The nanobody covers a helical surface near the C-terminal end of the target, the glycine cleavage system H protein. The middle of this surface is greasy, built from alanines, a phenylalanine and a methionine. Acidic side chains lie around it, a lysine sits in a loop at one edge, and a histidine stands at the far end. Both the structures and the changes in binding described on this page are a model's predictions; none of them was measured.

Target sequence: MASIARCLRSARPAVAPILPRPAPALATARFGAIRRFSATAQNPIKRYTKYHEWIDISADKKTGVIGISEYAAEALGDVVYVELPEVGKAVQQGDTVGAVESVKSAADINSPVSCKVTHVNQLLEEAPGTINKVPEDDSHGGGWVAKVEVDEQGIKDLDSLMDAEAYKAFTATEEH

Starting nanobody: EVQLVESGGGLVQAGGSLRLSCVASGIYSSDATYAWYRQPPGNERDWVATISDKGAVLADSVKGRFTVSRDNAKNTLYLQMNSLEPEDTATYYCWDINNNIWGQGTLVTVSS

A model of the two together, with the target as the first chain:
Amino acid sequence: MASIARCLRSARPAVAPILPRPAPALATARFGAIRRFSATAQNPIKRYTKYHEWIDISADKKTGVIGISEYAAEALGDVVYVELPEVGKAVQQGDTVGAVESVKSAADINSPVSCKVTHVNQLLEEAPGTINKVPEDDSHGGGWVAKVEVDEQGIKDLDSLMDAEAYKAFTATEEH
Amino acid sequence: EVQLVESGGGLVQAGGSLRLSCVASGIYSSDATYAWYRQPPGNERDWVATISDKGAVLADSVKGRFTVSRDNAKNTLYLQMNSLEPEDTATYYCWDINNNIWGQGTLVTVSS
Repeated sequence: MASIARCLRSARPAVAPILPRPAPALATARFGAIRRFSATAQNPIKRYTKYHEWIDISADKKTGVIGISEYAAEALGDVVYVELPEVGKAVQQGDTVGAVESVKSAADINSPVSCKVTHVNQLLEEAPGTINKVPEDDSHGGGWVAKVEVDEQGIKDLDSLMDAEAYKAFTATEEH
Repeated sequence: EVQLVESGGGLVQAGGSLRLSCVASGIYSSDATYAWYRQPPGNERDWVATISDKGAVLADSVKGRFTVSRDNAKNTLYLQMNSLEPEDTATYYCWDINNNIWGQGTLVTVSS
């Protein structure tokens, strides 16, 4: 099964990756928590792999949430099946934690960091298209794949990952 | 042995210019993607620029003042920094994203 990055390259860009627009979904529908922009106290650390996975890590760096990027979800097309990891599974950076199958292709989801799986998003068993709608939403009803406990090596692994601004630049340079 | 080595940092007055170099040794790929980061004193690392064989993107905070380029014959990346401001004071790092190799950094100090 190919990695998400290889899938994107193999698919060269039959459906044409338009650069992801900033998704209005982050700006919309947060009525239960409508705030003026207040990014400071509630901003988890978000990091991206070159293979288009993300991890949203807690401020104390002990826990995190893993999924695939909006860029990857758009390139995959309609997701029809998600293979979720086993709860309790311990993985190293780059080990497979799951897989996504779309109408066009299938790709592995690789762990961004060394960690242990604590929860999986069971919504994706019945509604795998949630990944296409809200791939980077780590809340209930979002398209996240797994929640994890991050170990000491996983904290060091963060240095190999891109922040959101760098990831946006990375995908923009790859499309040319 | 695979290394990235930054050089060209130093002390410069506001409004001045510096050119940083990052030389790759041990590995080289003309189609690899590289980035420049900076770490201001007491702060986290900030992304500055990304360059691949297809183009380059700079952070909004440095657009118009900085440019990034590469010389594939010399395995070298450059960061040209113009119109420097005290807020540009930082240790500047280059990063080979594909191989996850960081340089050790070069200090730039911009005095007012």

Residues are numbered sequentially along each chain. In the starting design, binder W47 and V57 lay over target A169, with W47 also reaching E165 and A166. Binder T33 (CDR1) packed on target F170, and K54 (CDR2) on target H176. In CDR3, binder I97 touched target M162, W95 covered S160, L161 and M162, and the backbone of N98 hydrogen-bonded to target K50. This design was the first parent.

## G55E + I97V

This mutant, with one edit in CDR2 and one in CDR3, was computed to be strongly unfavorable, so the parent stayed. Binder G55 had only grazed target T173, while I97 had packed on target M162. With both edits in place, the model found no reliable way to dock the nanobody, so there are no new contacts to compare. One possible reason is that E55 put a negative charge near target E174 and E175. The two edits were not separated, so the share of I97V is unknown.

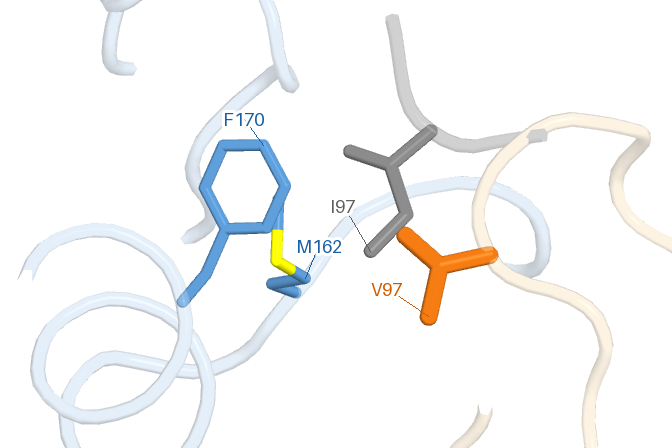
Close-up of the I97V edit, with the old side chain in gray, the new one in orange and target residues M162 and F170 in blue. The close-ups each come from a single predicted structure, whose polar contacts are dashed; the text counts only contacts that most of the models share.

## G55R

The same CDR2 position, now given arginine, was computed to be favorable, and this mutant became the parent. Where G55 had offered no side chain, R55 packed on target T173 and E175 and hydrogen-bonded to the backbone of A172 and E175. Nearby, binder S52 gained a hydrogen bond to the backbone of T173, and K54 gained one to H176. A long, positively charged side chain probably suited this acidic end of the target.

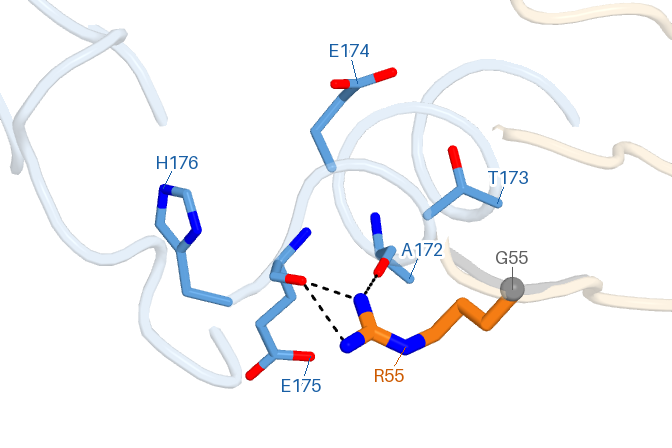
Close-up of G55R, the old binder laid onto the new pose, with target residues A172, T173, E174, E175 and H176.

## T33V + S52R + N98D

Together, these three edits were computed to be favorable, and the mutant was carried forward as the parent. In CDR1, V33 kept the packing on target F170 but gave up T33's hydrogen bond to E174. In CDR2, R52 took over from a serine that had bonded to the backbone of T173; it formed a salt bridge with target E174 and a hydrogen bond to T173. In CDR3, D98 kept the backbone hydrogen bond to target K50. There were costs, as binder K54 lost its bond to H176 and R55 its bond to E175. The new charge pairing at R52 may have helped, but no single edit can be credited.

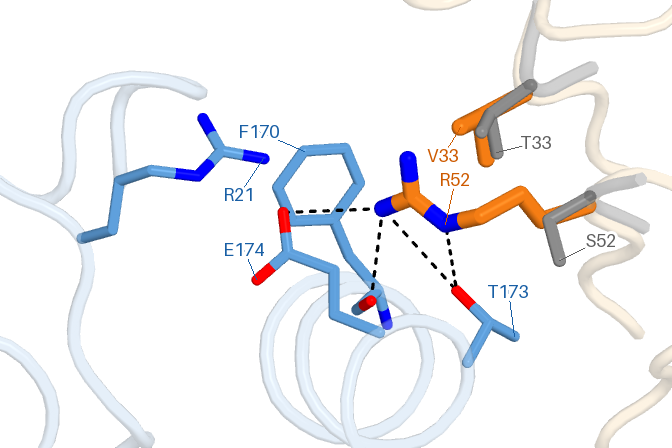
Close-up of S52R and T33V, with target residues R21, F170, T173 and E174.

## T50W + R55Y

Computed to be favorable, this pair of CDR2 edits gave the next parent. Binder T50 had made only glancing contact with the helix. W50 spread over target M162, A166, A169, F170 and T173, and its side chain hydrogen-bonded to the backbone of A166. Y55 kept R55's packing on target H176 and added T173. Less helpfully, binder D60 now sat near target E165, a like charge, and W95 no longer packed on M162. Broad aromatic surface over a greasy patch is a plausible reason for the gain, though the pair was tested only together.

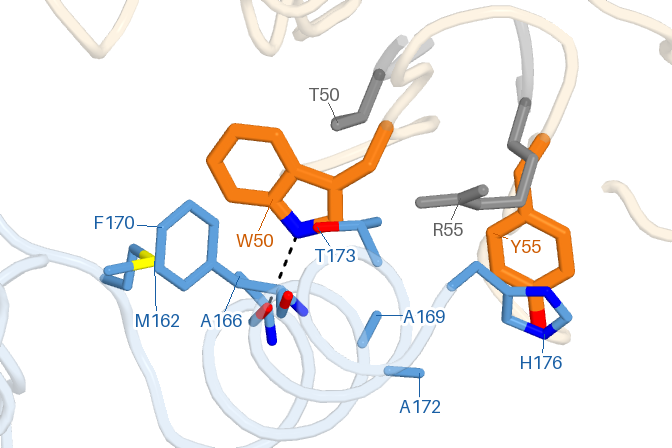
Close-up of T50W and R55Y, with target residues M162, A166, A169, F170, A172, T173 and H176.

## S29F + Y55K

One edit in CDR1 and one in CDR2 made a mutant computed to be unfavorable, and the parent was kept. Neither S29 nor F29 held a steady contact with the target. At position 55, lysine gained a hydrogen bond to the backbone of target A172 and still packed on T173, but the tyrosine's packing on H176 was gone. Binder R52 also stopped packing on target E174. Losing the aromatic ring may have cost more than the new bond returned.

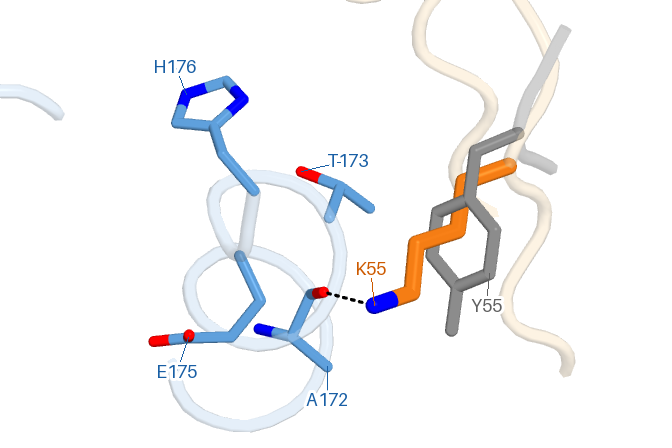
Close-up of Y55K, with target residues A172, T173, E175 and H176.

## R52S + Y55K + N100G

The model judged this triple mutant strongly unfavorable, and the parent did not change. R52 had packed on target T173 and E174 and bonded to the backbone of T173, despite lying near the like-charged R9. S52 hardly reached T173. K55 again exchanged contact with H176 for a bond to the backbone of A172, and G100 lost the slight touch N100 had made on S160. The nanobody also shifted on the surface, and W50 came away from A166. A short serine cannot replace arginine's reach or charge, which may be part of the loss, but the edits were not separated here.

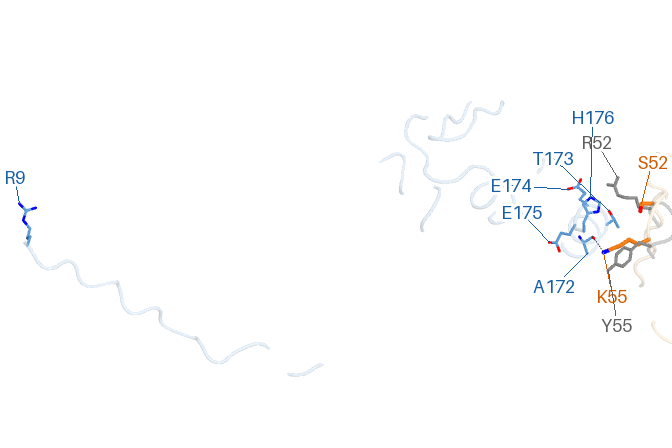
Close-up of Y55K and R52S, with target residues R9, A172, T173, E174, E175 and H176.

## Y55K

Alone, this CDR2 edit was computed to be strongly unfavorable, and the parent stayed in place. K55 packed on target T173 and hydrogen-bonded to the backbone of A172 and E175, yet contact with H176 disappeared. The pose shifted, and binder R52 no longer packed on E174. Counting hydrogen bonds would have suggested a gain. The likelier lesson is that the tyrosine's aromatic surface mattered more in this setting.

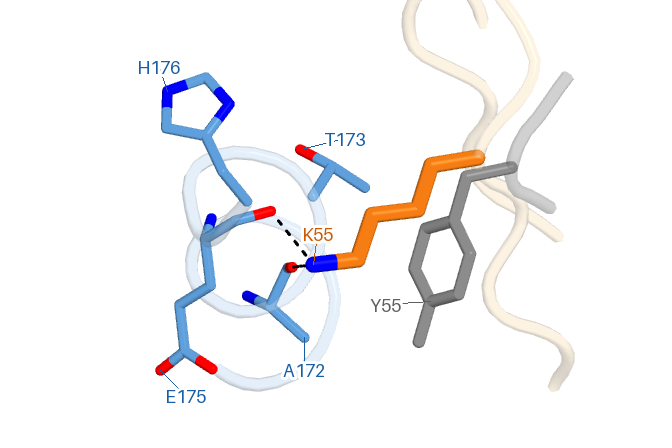
Close-up of Y55K as a single edit, with target residues A172, T173, E175 and H176.

## D98S

In CDR3, replacing aspartate with serine was computed to be unfavorable, so the parent was retained. The backbone hydrogen bond from position 98 to target K50 survived, so it cannot explain the result. Binder R52 did lose its packing on E174. Removing a negative charge close to the positively charged K50 is a reasonable explanation.

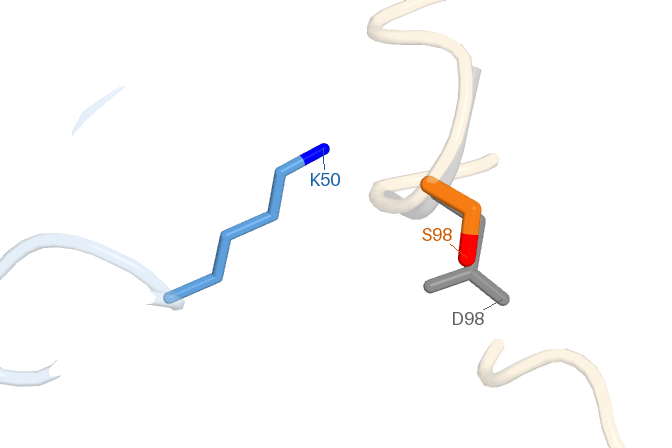
Close-up of D98S, with target residue K50.

## D98E

This mutant was computed to be neutral, and the parent was not replaced. E98 kept the backbone hydrogen bond to target K50 and added a salt bridge to it through its side chain. The visible extra contact brought no clear benefit. Since glutamate and aspartate carry the same charge, the parent may already have had most of what K50 offers.

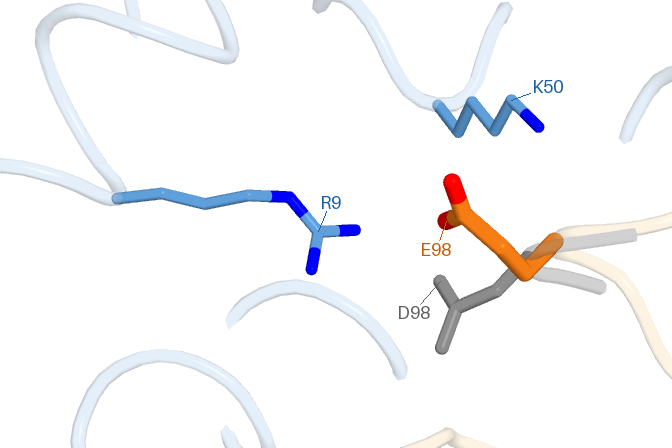
Close-up of D98E, with target residues R9 and K50.

## K54R

Swapping one positive side chain for another in CDR2 was computed to be neutral, and the parent remained. Neither K54 nor R54 held a steady contact with the target. With charge unchanged and nothing nearby to grip, little difference would be expected.

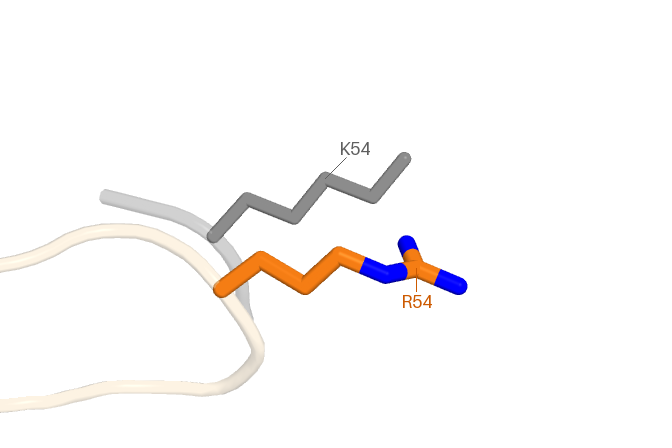
Close-up of K54R, where no target residue is close enough to be drawn.

## Y55K + N100G

This CDR2 and CDR3 pair was computed to be strongly unfavorable, leaving the parent as it was. K55 bonded to the backbone of target A172 but lost the tyrosine's packing on both T173 and H176. G100 dropped N100's faint contact with S160. The pose shifted again, and R52 lost its packing on E174. The loss of aromatic packing at 55 fits the result, while any part played by G100 is unclear.

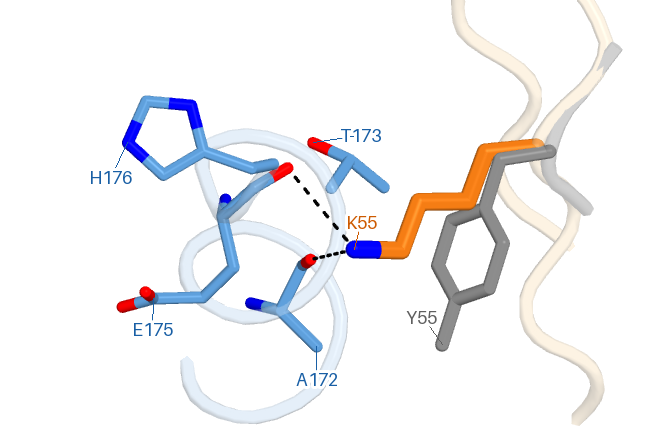
Close-up of Y55K in the pair with N100G, with target residues A172, T173, E175 and H176.

## I97Y

A larger, aromatic side chain in CDR3 was computed to be strongly unfavorable, and the parent held. I97 had packed on target K50, M162 and F170, with its backbone hydrogen-bonded to K50. For Y97 the model gave no dependable docked arrangement. Tyrosine is bulkier than isoleucine and may simply not have fitted there.

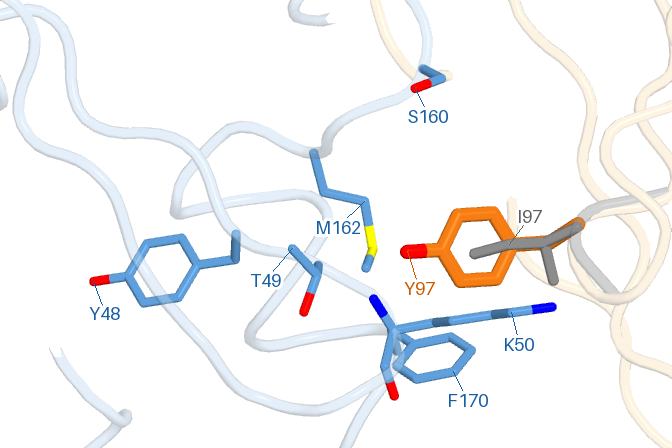
Close-up of I97Y, the variant laid onto the earlier design's pose, with target residues Y48, T49, K50, S160, M162 and F170.

## A32H + W50T + N100G

This mutant, spanning all three CDRs, was computed to be neutral, and the parent was kept. That is surprising, because T50 gave up nearly all of W50's packing on the helix and its bond to the backbone of target A166. Position 32 touched nothing before or after, and position 100 only brushed S160 in both. Elsewhere, binder Y37 gained a hydrogen bond to target D163, W95 packed on L161 and M162, and D60 no longer crowded E165. These changes may have made up for the loss, but the contacts do not settle it.

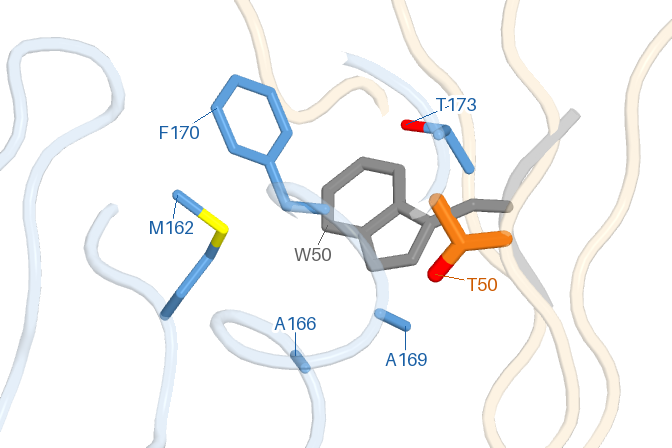
Close-up of W50T, with target residues M162, A166, A169, F170 and T173.

## Y55K + L58Y

Two CDR2 edits together were computed to be unfavorable, and the parent stood. K55 merely grazed target E175, having lost the tyrosine's packing on T173 and H176. Position 58 had no steady contact with either side chain. R52 again let go of E174. Lost aromatic packing at 55 is the simplest reading.

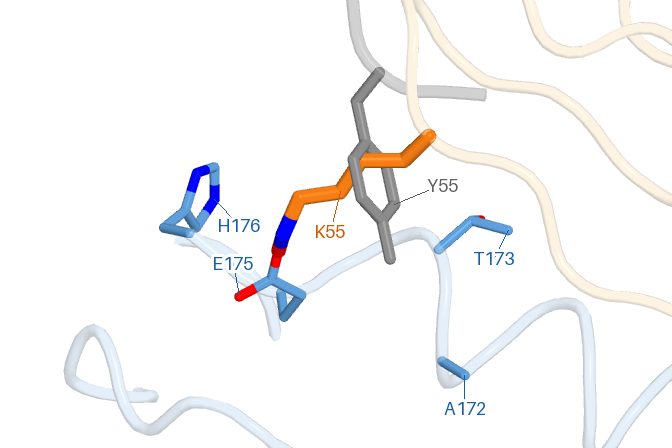
Close-up of Y55K in the pair with L58Y, with target residues A172, T173, E175 and H176.

## I97T

Threonine in place of this CDR3 isoleucine was computed to be unfavorable, so the parent was not displaced. The backbone hydrogen bond to target K50 remained, but the side chain's packing on K50, M162 and F170 vanished, and R52 lost its packing on E174. Threonine is smaller and more polar, which probably suited this greasy spot less well.

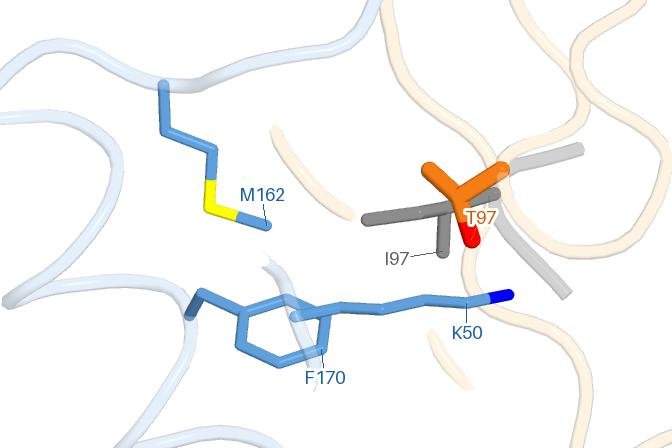
Close-up of I97T, with target residues K50, M162 and F170.

## The best design

The best design was the mutant that brought in T50W + R55Y. Compared with the start it carries T33V, T50W, S52R, G55Y and N98D, and the whole set was computed to be strongly favorable.

Best nanobody: EVQLVESGGGLVQAGGSLRLSCVASGIYSSDAVYAWYRQPPGNERDWVAWIRDKYAVLADSVKGRFTVSRDNAKNTLYLQMNSLEPEDTATYYCWDIDNNIWGQGTLVTVSS

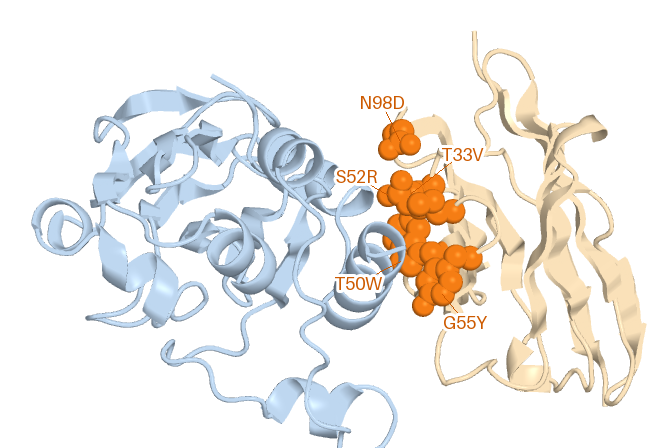
The whole complex, with the target in pale blue, the binder in pale orange and the side chains that differ from the start as orange spheres.

## What this target wants from a binder

The predictions favor a greasy center with matched charges around it. At binder position 97 they favor isoleucine, which fills the space by target M162 and F170; threonine gave up that packing, and tyrosine left no dependable pose. At position 55, tyrosine against T173 and H176 is favored over lysine, whose hydrogen bonds never made up for the change. Arginine did help there in an earlier parent, when position 50 was still threonine, so the best choice may depend on the neighbors. Glutamate at 55 is best avoided near the acidic E174 and E175, though it was tried only alongside I97V.

At position 98, a negative side chain near target K50 is favored, with aspartate and glutamate about equal and serine worse. Arginine at 52 looks useful for reaching E174, but it was only ever changed along with other positions. Tryptophan at 50 covers much of the helix, yet a mutant without it came out level, so it is better seen as helpful than as essential. Valine at 33 keeps the contact with F170, though its own contribution was never isolated. Position 54 appears free to hold either lysine or arginine.